# Study guide: a 64-residue minibinder against a hydrogenase subunit domain

The target is the F420-non-reducing hydrogenase iron-sulfur subunit D domain-containing protein.

Target sequence: MKFNTVPKLTLFHCLNSFEEPSSPIDGCEVKTVRMACSSMTKDVHLLRAFEAGADAVLVLVCPGKSCRHAEGSLRASKRVDYVKTILDSIGMDGRRLNIFNTTAKDKGAITKIIQNTLLDLQTLGPNPALNHLN

Starting binder design: NRMLRYFSELERASARGNREKLREVVEELLKHYSPKEVVKAAREYGNESLIAAFFRGLIEIAAQ

Folding the sequences together gives this model.
Amino acid sequence: MKFNTVPKLTLFHCLNSFEEPSSPIDGCEVKTVRMACSSMTKDVHLLRAFEAGADAVLVLVCPGKSCRHAEGSLRASKRVDYVKTILDSIGMDGRRLNIFNTTAKDKGAITKIIQNTLLDLQTLGPNPALNHLN
Amino acid sequence: NRMLRYFSELERASARGNREKLREVVEELLKHYSPKEVVKAAREYGNESLIAAFFRGLIEIAAQ
Repeated sequence: MKFNTVPKLTLFHCLNSFEEPSSPIDGCEVKTVRMACSSMTKDVHLLRAFEAGADAVLVLVCPGKSCRHAEGSLRASKRVDYVKTILDSIGMDGRRLNIFNTTAKDKGAITKIIQNTLLDLQTLGPNPALNHLN
Repeated sequence: NRMLRYFSELERASARGNREKLREVVEELLKHYSPKEVVKAAREYGNESLIAAFFRGLIEIAAQ
């Protein structure tokens, strides 16, 4: 499958997990959803992003025990796993959705996560035909 | 066939943009079938728009 334009990524993040760059990221279109705590991202948020045409979705959660929402990262991972099963069942492939612990200061780790996502999309192709859902 | 009746309901709901009905039909489907079974049957029926309608119903369940 070929992209007609660059891949579309949606990133759910907080202030501590990701800092928006001053210039566009080469090779993809990035939409950011900044939250007070990205570990509170719900399954419906993730599903709506794919319905809106995202080719891949990333949930970037800050690490550490100091998060006021104890167990939030675990619950977020369970929600991601559930959405992955839905994506698999409808033929989109759960590899389009991933969650990582990141810090905004570690630009190298975030760059690698995005690069790996773009590599996966070379195999997966664009979001299949969900434009009918609008 | 029960599945085909639900597929007819999905098609009508999708054509009308009726998200509440999509949710209701998908909830009924899931009482009898797994998501994998529904998608397999939709592909065998040869109507890819049924998979999109099914996905939209799943979204509406999650939105409750």

Everything here is computed, structures and outcomes alike: each verdict comes from a structure prediction model's score for the interface, and no assay has been run.

Round 1. Problem: The starting design is the first working design. Its E48, near the start of binder helix 4, has no steady contact with the target. The change is E48P. Does the predicted interface gain or lose? Solution: The changed design is superior by the score and becomes the working design. P48 makes slight contact with target L130, N131 and L133. Proline has no charge to keep solvated, which may suit this spot better, though such light contacts explain only part of the result.

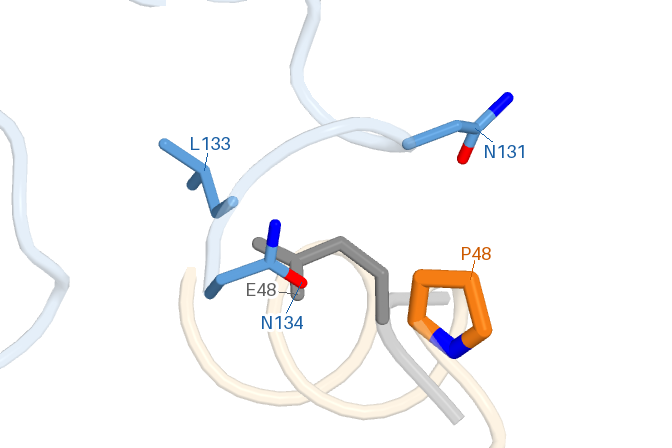
Close-up of E48P, with the old side chain gray, the new one orange and target residues N131, L133 and N134 blue. Dashes in these pictures mark polar contacts in a single prediction; the description keeps to bonds found in a majority of the models.

Round 2. Problem: R43L/R56Q alters two binder arginines. On helix 3, the side chain of R43 hydrogen-bonds to the backbone of target N134 and lies against that residue; on helix 4, R56 forms a salt bridge with target E51. What follows when both charges go? Solution: The modelled interface deteriorates badly, and the working design stays. The model no longer places the binder dependably, so there are no new contacts to read. Neither L43 nor Q56 can form a salt bridge with an acid, which may contribute, but the round cannot say which change does the harm.

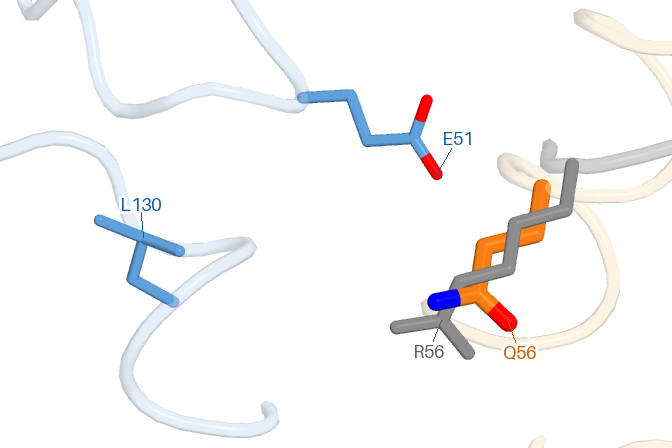
Close-up of R56Q, with target residues E51 and L130.

Round 3. Problem: R43S/P48W returns to the arginine that holds target N134, and also replaces P48, which lightly touches target L130, N131 and L133. How does this pair score? Solution: It is inferior to the working design, which is kept. S43 has no steady contact, while W48 rests against target H132. Elsewhere, binder F55 gains target F50 but loses E51 and L130, and binder A62 loses V44. Serine is probably too short to replace arginine's reach; the two changes are not separated.

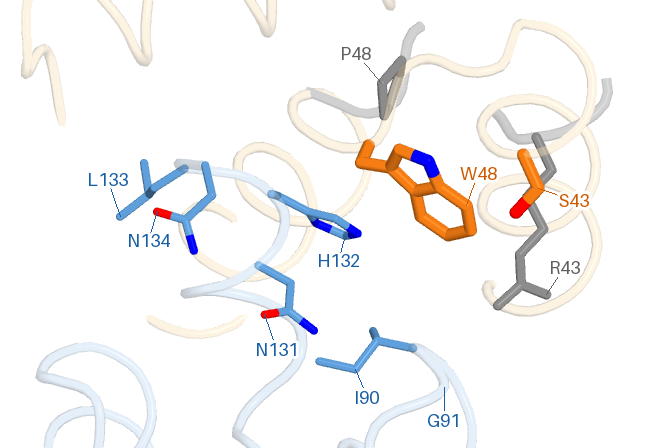
Close-up of P48W and R43S, with target residues I90, G91, N131, H132, L133 and N134.

Round 4. Problem: P48H/E60H places two histidines on binder helix 4. P48 has its light contacts with target L130, N131 and L133, and E60 forms a salt bridge with target R48. Is histidine a fair exchange at both places? Solution: By the score, the pair is far inferior, and the working design does not move. The binder's predicted position is not reliable enough to list contacts. Histidine lacks glutamate's negative charge, so losing the partner for R48 is a plausible factor, not an isolated one.

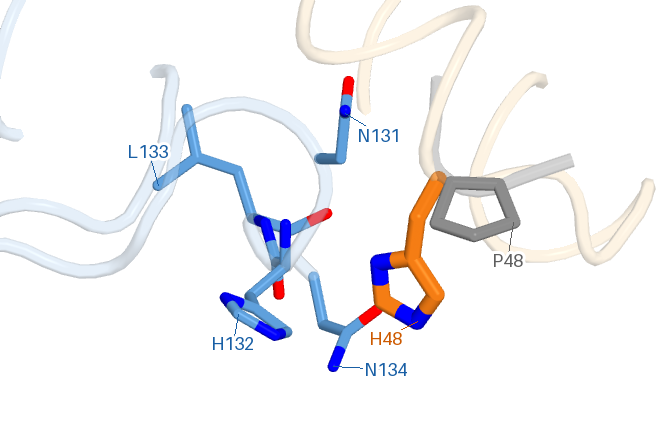
Close-up of P48H, the variant laid onto the earlier design's pose, with target residues N131, H132, L133 and N134.

Round 5. Problem: V39A/A63F shrinks one binder side chain and enlarges another. V39, on helix 3, lies against target I90; A63, near the end of helix 4, grazes target V44 and R48. Where does the score go? Solution: Sharply down, so the working design is unchanged. The model offers no trustworthy placement. Phenylalanine is much bulkier than alanine and may not fit beside V44 and R48, but V39A came with it and shares the doubt.

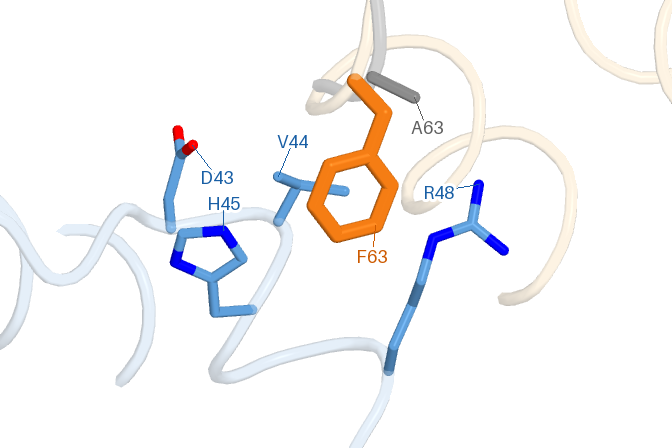
Close-up of A63F, the variant laid onto the earlier design's pose, with target residues D43, V44, H45 and R48.

Round 6. Problem: I59R is a single change on binder helix 4. I59 rests against target L47, R48 and E51. Can a long, charged side chain take over from a greasy one? Solution: The modelled interface deteriorates greatly, and the working design stands. No dependable pose emerges. Here the change is isolated: arginine brings positive charge close to target R48 and gives up isoleucine's greasy surface, a likely reason for the drop.

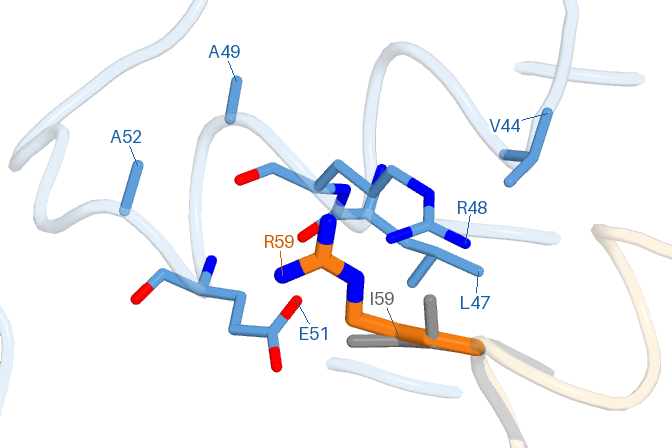
Close-up of I59R, the variant laid onto the earlier design's pose, with target residues V44, L47, R48, A49, E51 and A52.

Round 7. Problem: R43Y/I51N again replaces the arginine bound to target N134, together with I51 on helix 4, which lies against target I90 and L133. What does the score make of it? Solution: The pair is far inferior, and the working design is retained. Again the predicted placement is too uncertain to interpret. Asparagine is polar where isoleucine met greasy I90 and L133, a probable cost, though R43Y may matter as much.

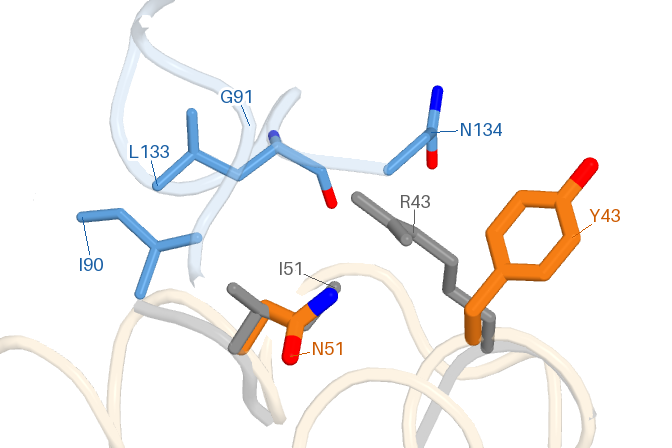
Close-up of R43Y and I51N, the variant laid onto the earlier design's pose, with target residues I90, G91, L133 and N134.

Round 8. Problem: P35L/A52W enlarges two binder side chains. P35, at the start of helix 3, just meets target S89; A52, on helix 4, rests against target L130. Does the added bulk help or hinder? Solution: The modelled interface improves, and this pair joins the working design. L35 now lies against S89, and W52 against target A129 and H132. Binder V39 loses I90 and F55 loses L130. Tryptophan's large aromatic surface probably helps, but the gain belongs to the pair.

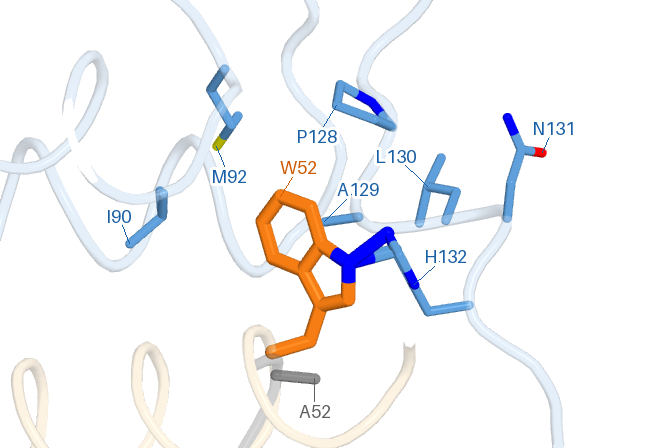
Close-up of A52W, with target residues I90, M92, P128, A129, L130, N131 and H132.

Round 9. Problem: E60V/A62S changes two neighbours on binder helix 4. E60 holds target R48 in a salt bridge, and A62 lies against target V44. How much depends on them? Solution: The score falls far below that of the working design, which is kept. V60 has no steady contact, whereas S62 keeps V44. Binder R56 gains target L133, while R19 and I59 lose their contacts with R48. Valine cannot pair with R48's charge, the likelier cause, though A62S is not cleared.

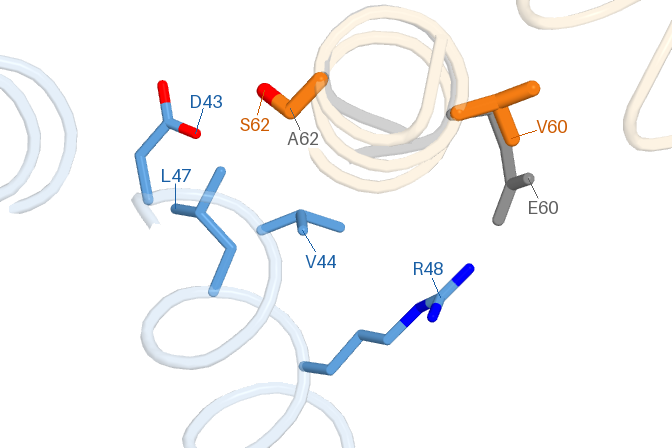
Close-up of A62S and E60V, with target residues D43, V44, L47 and R48.

Round 10. Problem: E24Q/V39A pairs a helix 2 residue that has no steady target contact with V39, which now lies against target S89. What is the effect? Solution: The pair is superior by the score and is carried forward. Q24 still touches nothing steadily, and A39 still meets S89. Binder F55 gains target M92 but loses I86, L35 loses S89, and R56 loses its salt bridge with E51. These contacts do not explain the improvement. They do show that V39A can be tolerated, at least in this setting.

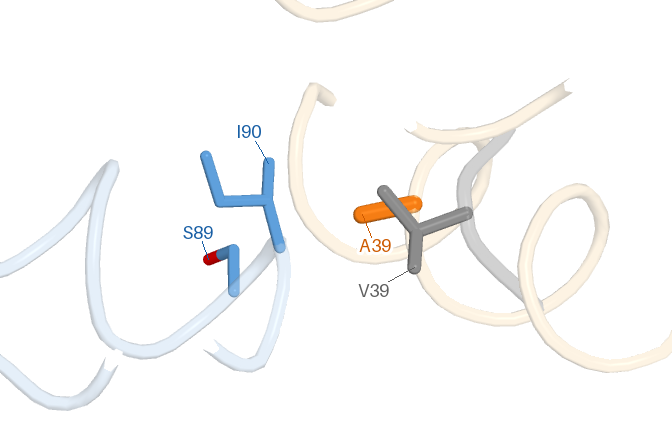
Close-up of V39A, with target residues S89 and I90.

Round 11. Problem: L35I/A62D reshapes one binder side chain and charges another. L35 lightly touches target I86 and S89; A62 lies against target V44. Will the interface accept this? Solution: It deteriorates severely in the model, and the working design remains. I35 keeps only a slight touch on S89. D62's side chain hydrogen-bonds to the backbone of V44 and lies against target L47, but sits near D43, another acid. That repulsion may outweigh the new bond, although L35I is also present.

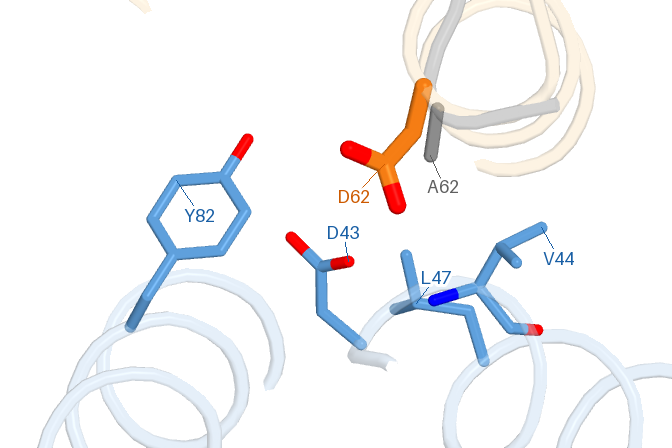
Close-up of A62D, with target residues D43, V44, L47 and Y82.

Round 12. Problem: A62E alone puts a longer acid where A62 meets target V44. Is the outcome up, down or level? Solution: Down, by a wide margin; the working design holds. E62 lies against target L47 and Y82 and hydrogen-bonds to Y82, yet it too is close to D43. Binder R56 regains its salt bridge with E51, while W52 gains E51 but loses I90, M92 and P128. With no second change to blame, like charge beside D43 is a reasonable suspect.

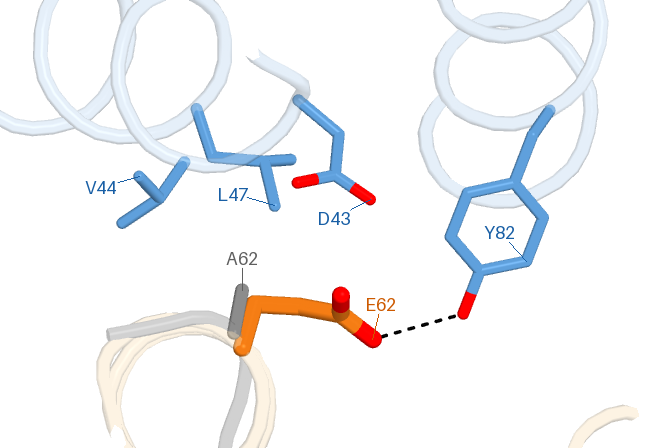
Close-up of A62E, with target residues D43, V44, L47 and Y82.

Round 13. Problem: K36R/I51F touches binder helices 3 and 4. K36 grazes target S89, and I51 lies against target I90. Does either exchange register? Solution: The score is essentially level, so the working design is not replaced. R36 brushes target D88 and S89; F51 keeps I90 and adds A129. L35 gains S89 and I90, and A39 trades S89 for I90, but R43 loses its hydrogen bond to the backbone of S89 and W52 loses I90. Gains and losses may roughly cancel.

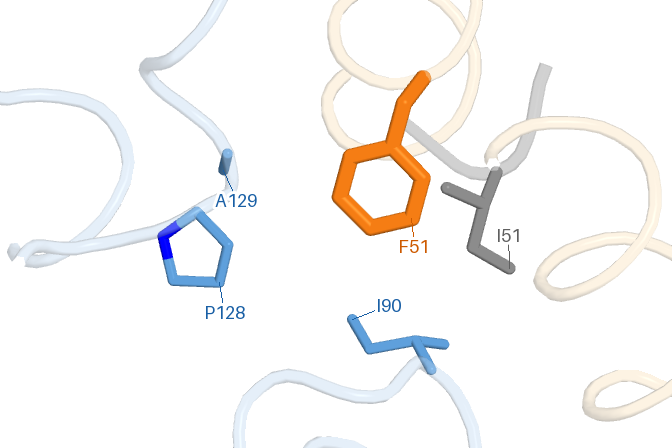
Close-up of I51F, with target residues I90, P128 and A129.

Round 14. Problem: I51F/A62V combines the same phenylalanine, replacing I51 at target I90, with a slightly larger greasy residue where A62 meets target V44. What happens? Solution: The modelled interface improves, and both changes enter the working design. F51 again reaches I90 and A129, with the same shifts elsewhere as in round 13. V62 touches target D43, V44 and L47. The added greasy surface of valine probably contributes, but no round tests it alone.

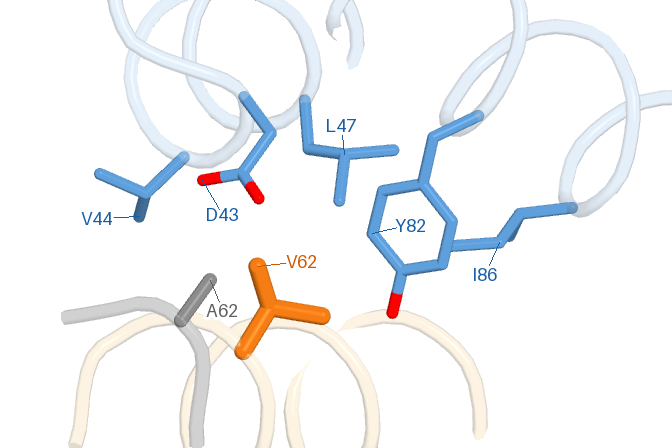
Close-up of A62V, with target residues D43, V44, L47, Y82 and I86.

Round 15. Problem: P48D/E60T revisits two helix 4 positions. P48 now lies against target N131 and H132, and E60 still forms its salt bridge with target R48. Does the pair hold its ground? Solution: It is inferior, and the working design stays. D48 keeps both neighbours, but T60 has no steady contact, and binder R56 no longer lies against E51. Threonine carries no charge to offer R48, which is probably part of the loss.

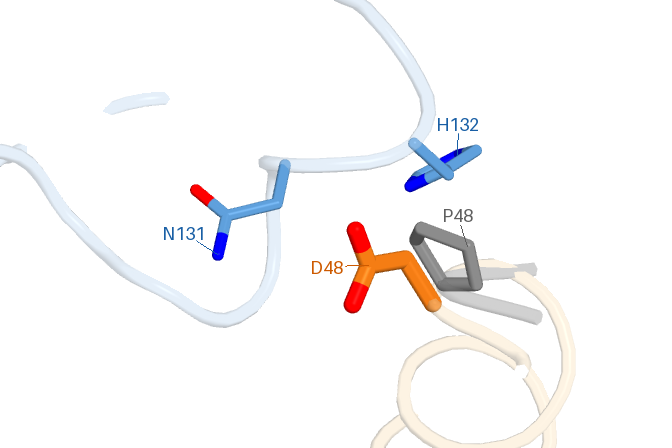
Close-up of P48D, with target residues N131 and H132.

Round 16. Problem: K36T is a lone change on binder helix 3, where K36 rests against target S89. Does a shorter, uncharged side chain matter? Solution: Hardly: the score is about the same, and the working design is kept. T36's side chain hydrogen-bonds to the backbone of S89, so one modest contact seems to replace another.

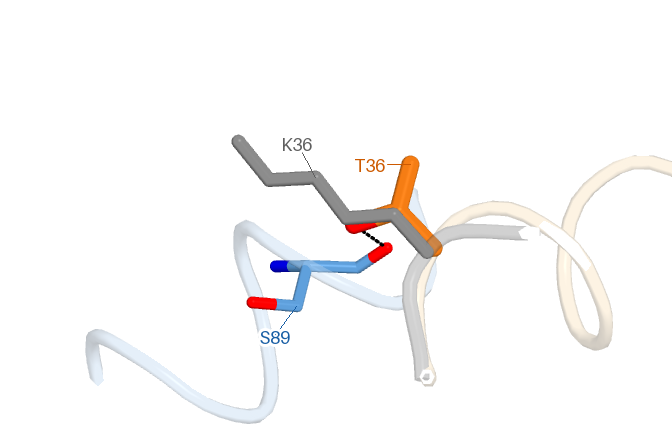
Close-up of K36T, with target residue S89.

Round 17. Problem: L35I/V62I swaps in two isoleucines. L35 lies against target S89 and I90; V62 against target D43, V44 and L47. Are such similar greasy residues interchangeable? Solution: Not by the score: the pair is far inferior, and the working design is unchanged. I35 keeps S89 but loses I90, and I62 keeps only L47. Binder S49 gains H132, while F54 loses I90. Isoleucine is slightly larger than valine and may fit less well at 62, but the contacts hardly account for so large a drop.

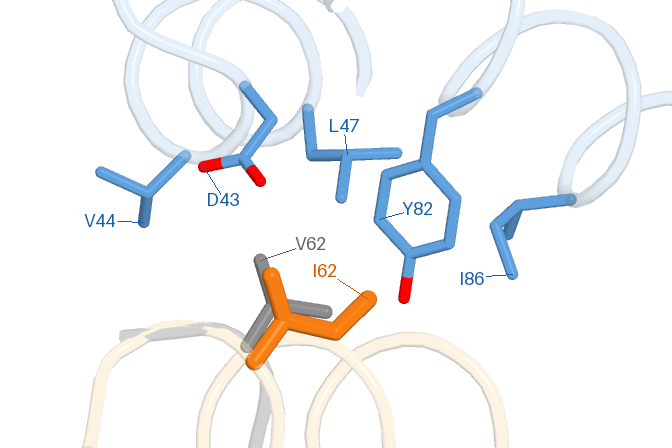
Close-up of V62I, with target residues D43, V44, L47, Y82 and I86.

The best design overall is the one from round 14, carrying E24Q, P35L, V39A, E48P, I51F, A52W and A62V. By the score it is far superior to the starting design, and its predicted interface is confident.

Final design: NRMLRYFSELERASARGNREKLRQVVEELLKHYSLKEVAKAAREYGNPSLFWAFFRGLIEIVAQ

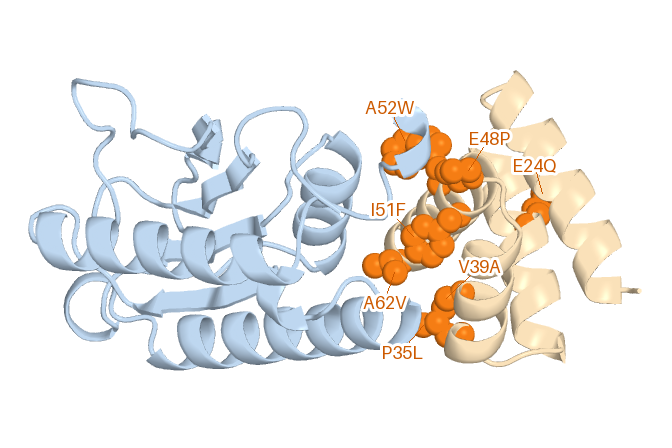
The whole final complex, target pale blue and binder pale orange, with the side chains that differ from the start as orange spheres.

What does this target want from a binder? The predictions favor a greasy helix 4 edged with well-matched charges. At binder 59, isoleucine lies against target L47, R48 and E51, and arginine alone is heavily penalized. At 60, keep glutamate for target R48: histidine, valine and threonine all score lower, though always with a second change. At 62, near target D43, V44 and L47, a small greasy residue is favored. Valine belongs to the best design; glutamate fails alone, and aspartate, serine and isoleucine fail in pairs.

At 51, isoleucine or phenylalanine suits target I90, while asparagine appears in a failing pair. Tryptophan at 52, meeting target E51, L130 and H132 in the final model, arrives with leucine at 35, so they share the credit. Proline at 48 improves on glutamate by itself; tryptophan, histidine and aspartate there occur only in losing pairs.

Arginine at 43 is worth keeping, since leucine, serine and tyrosine all accompany losses, none tested alone. Arginine at 56 can pair with target E51, but one improvement came without that salt bridge. Position 36 is forgiving, and 39 accepts alanine. Above all, avoid adding acid beside target D43, removing the partner of R48, or putting charge in the greasy contact at 59.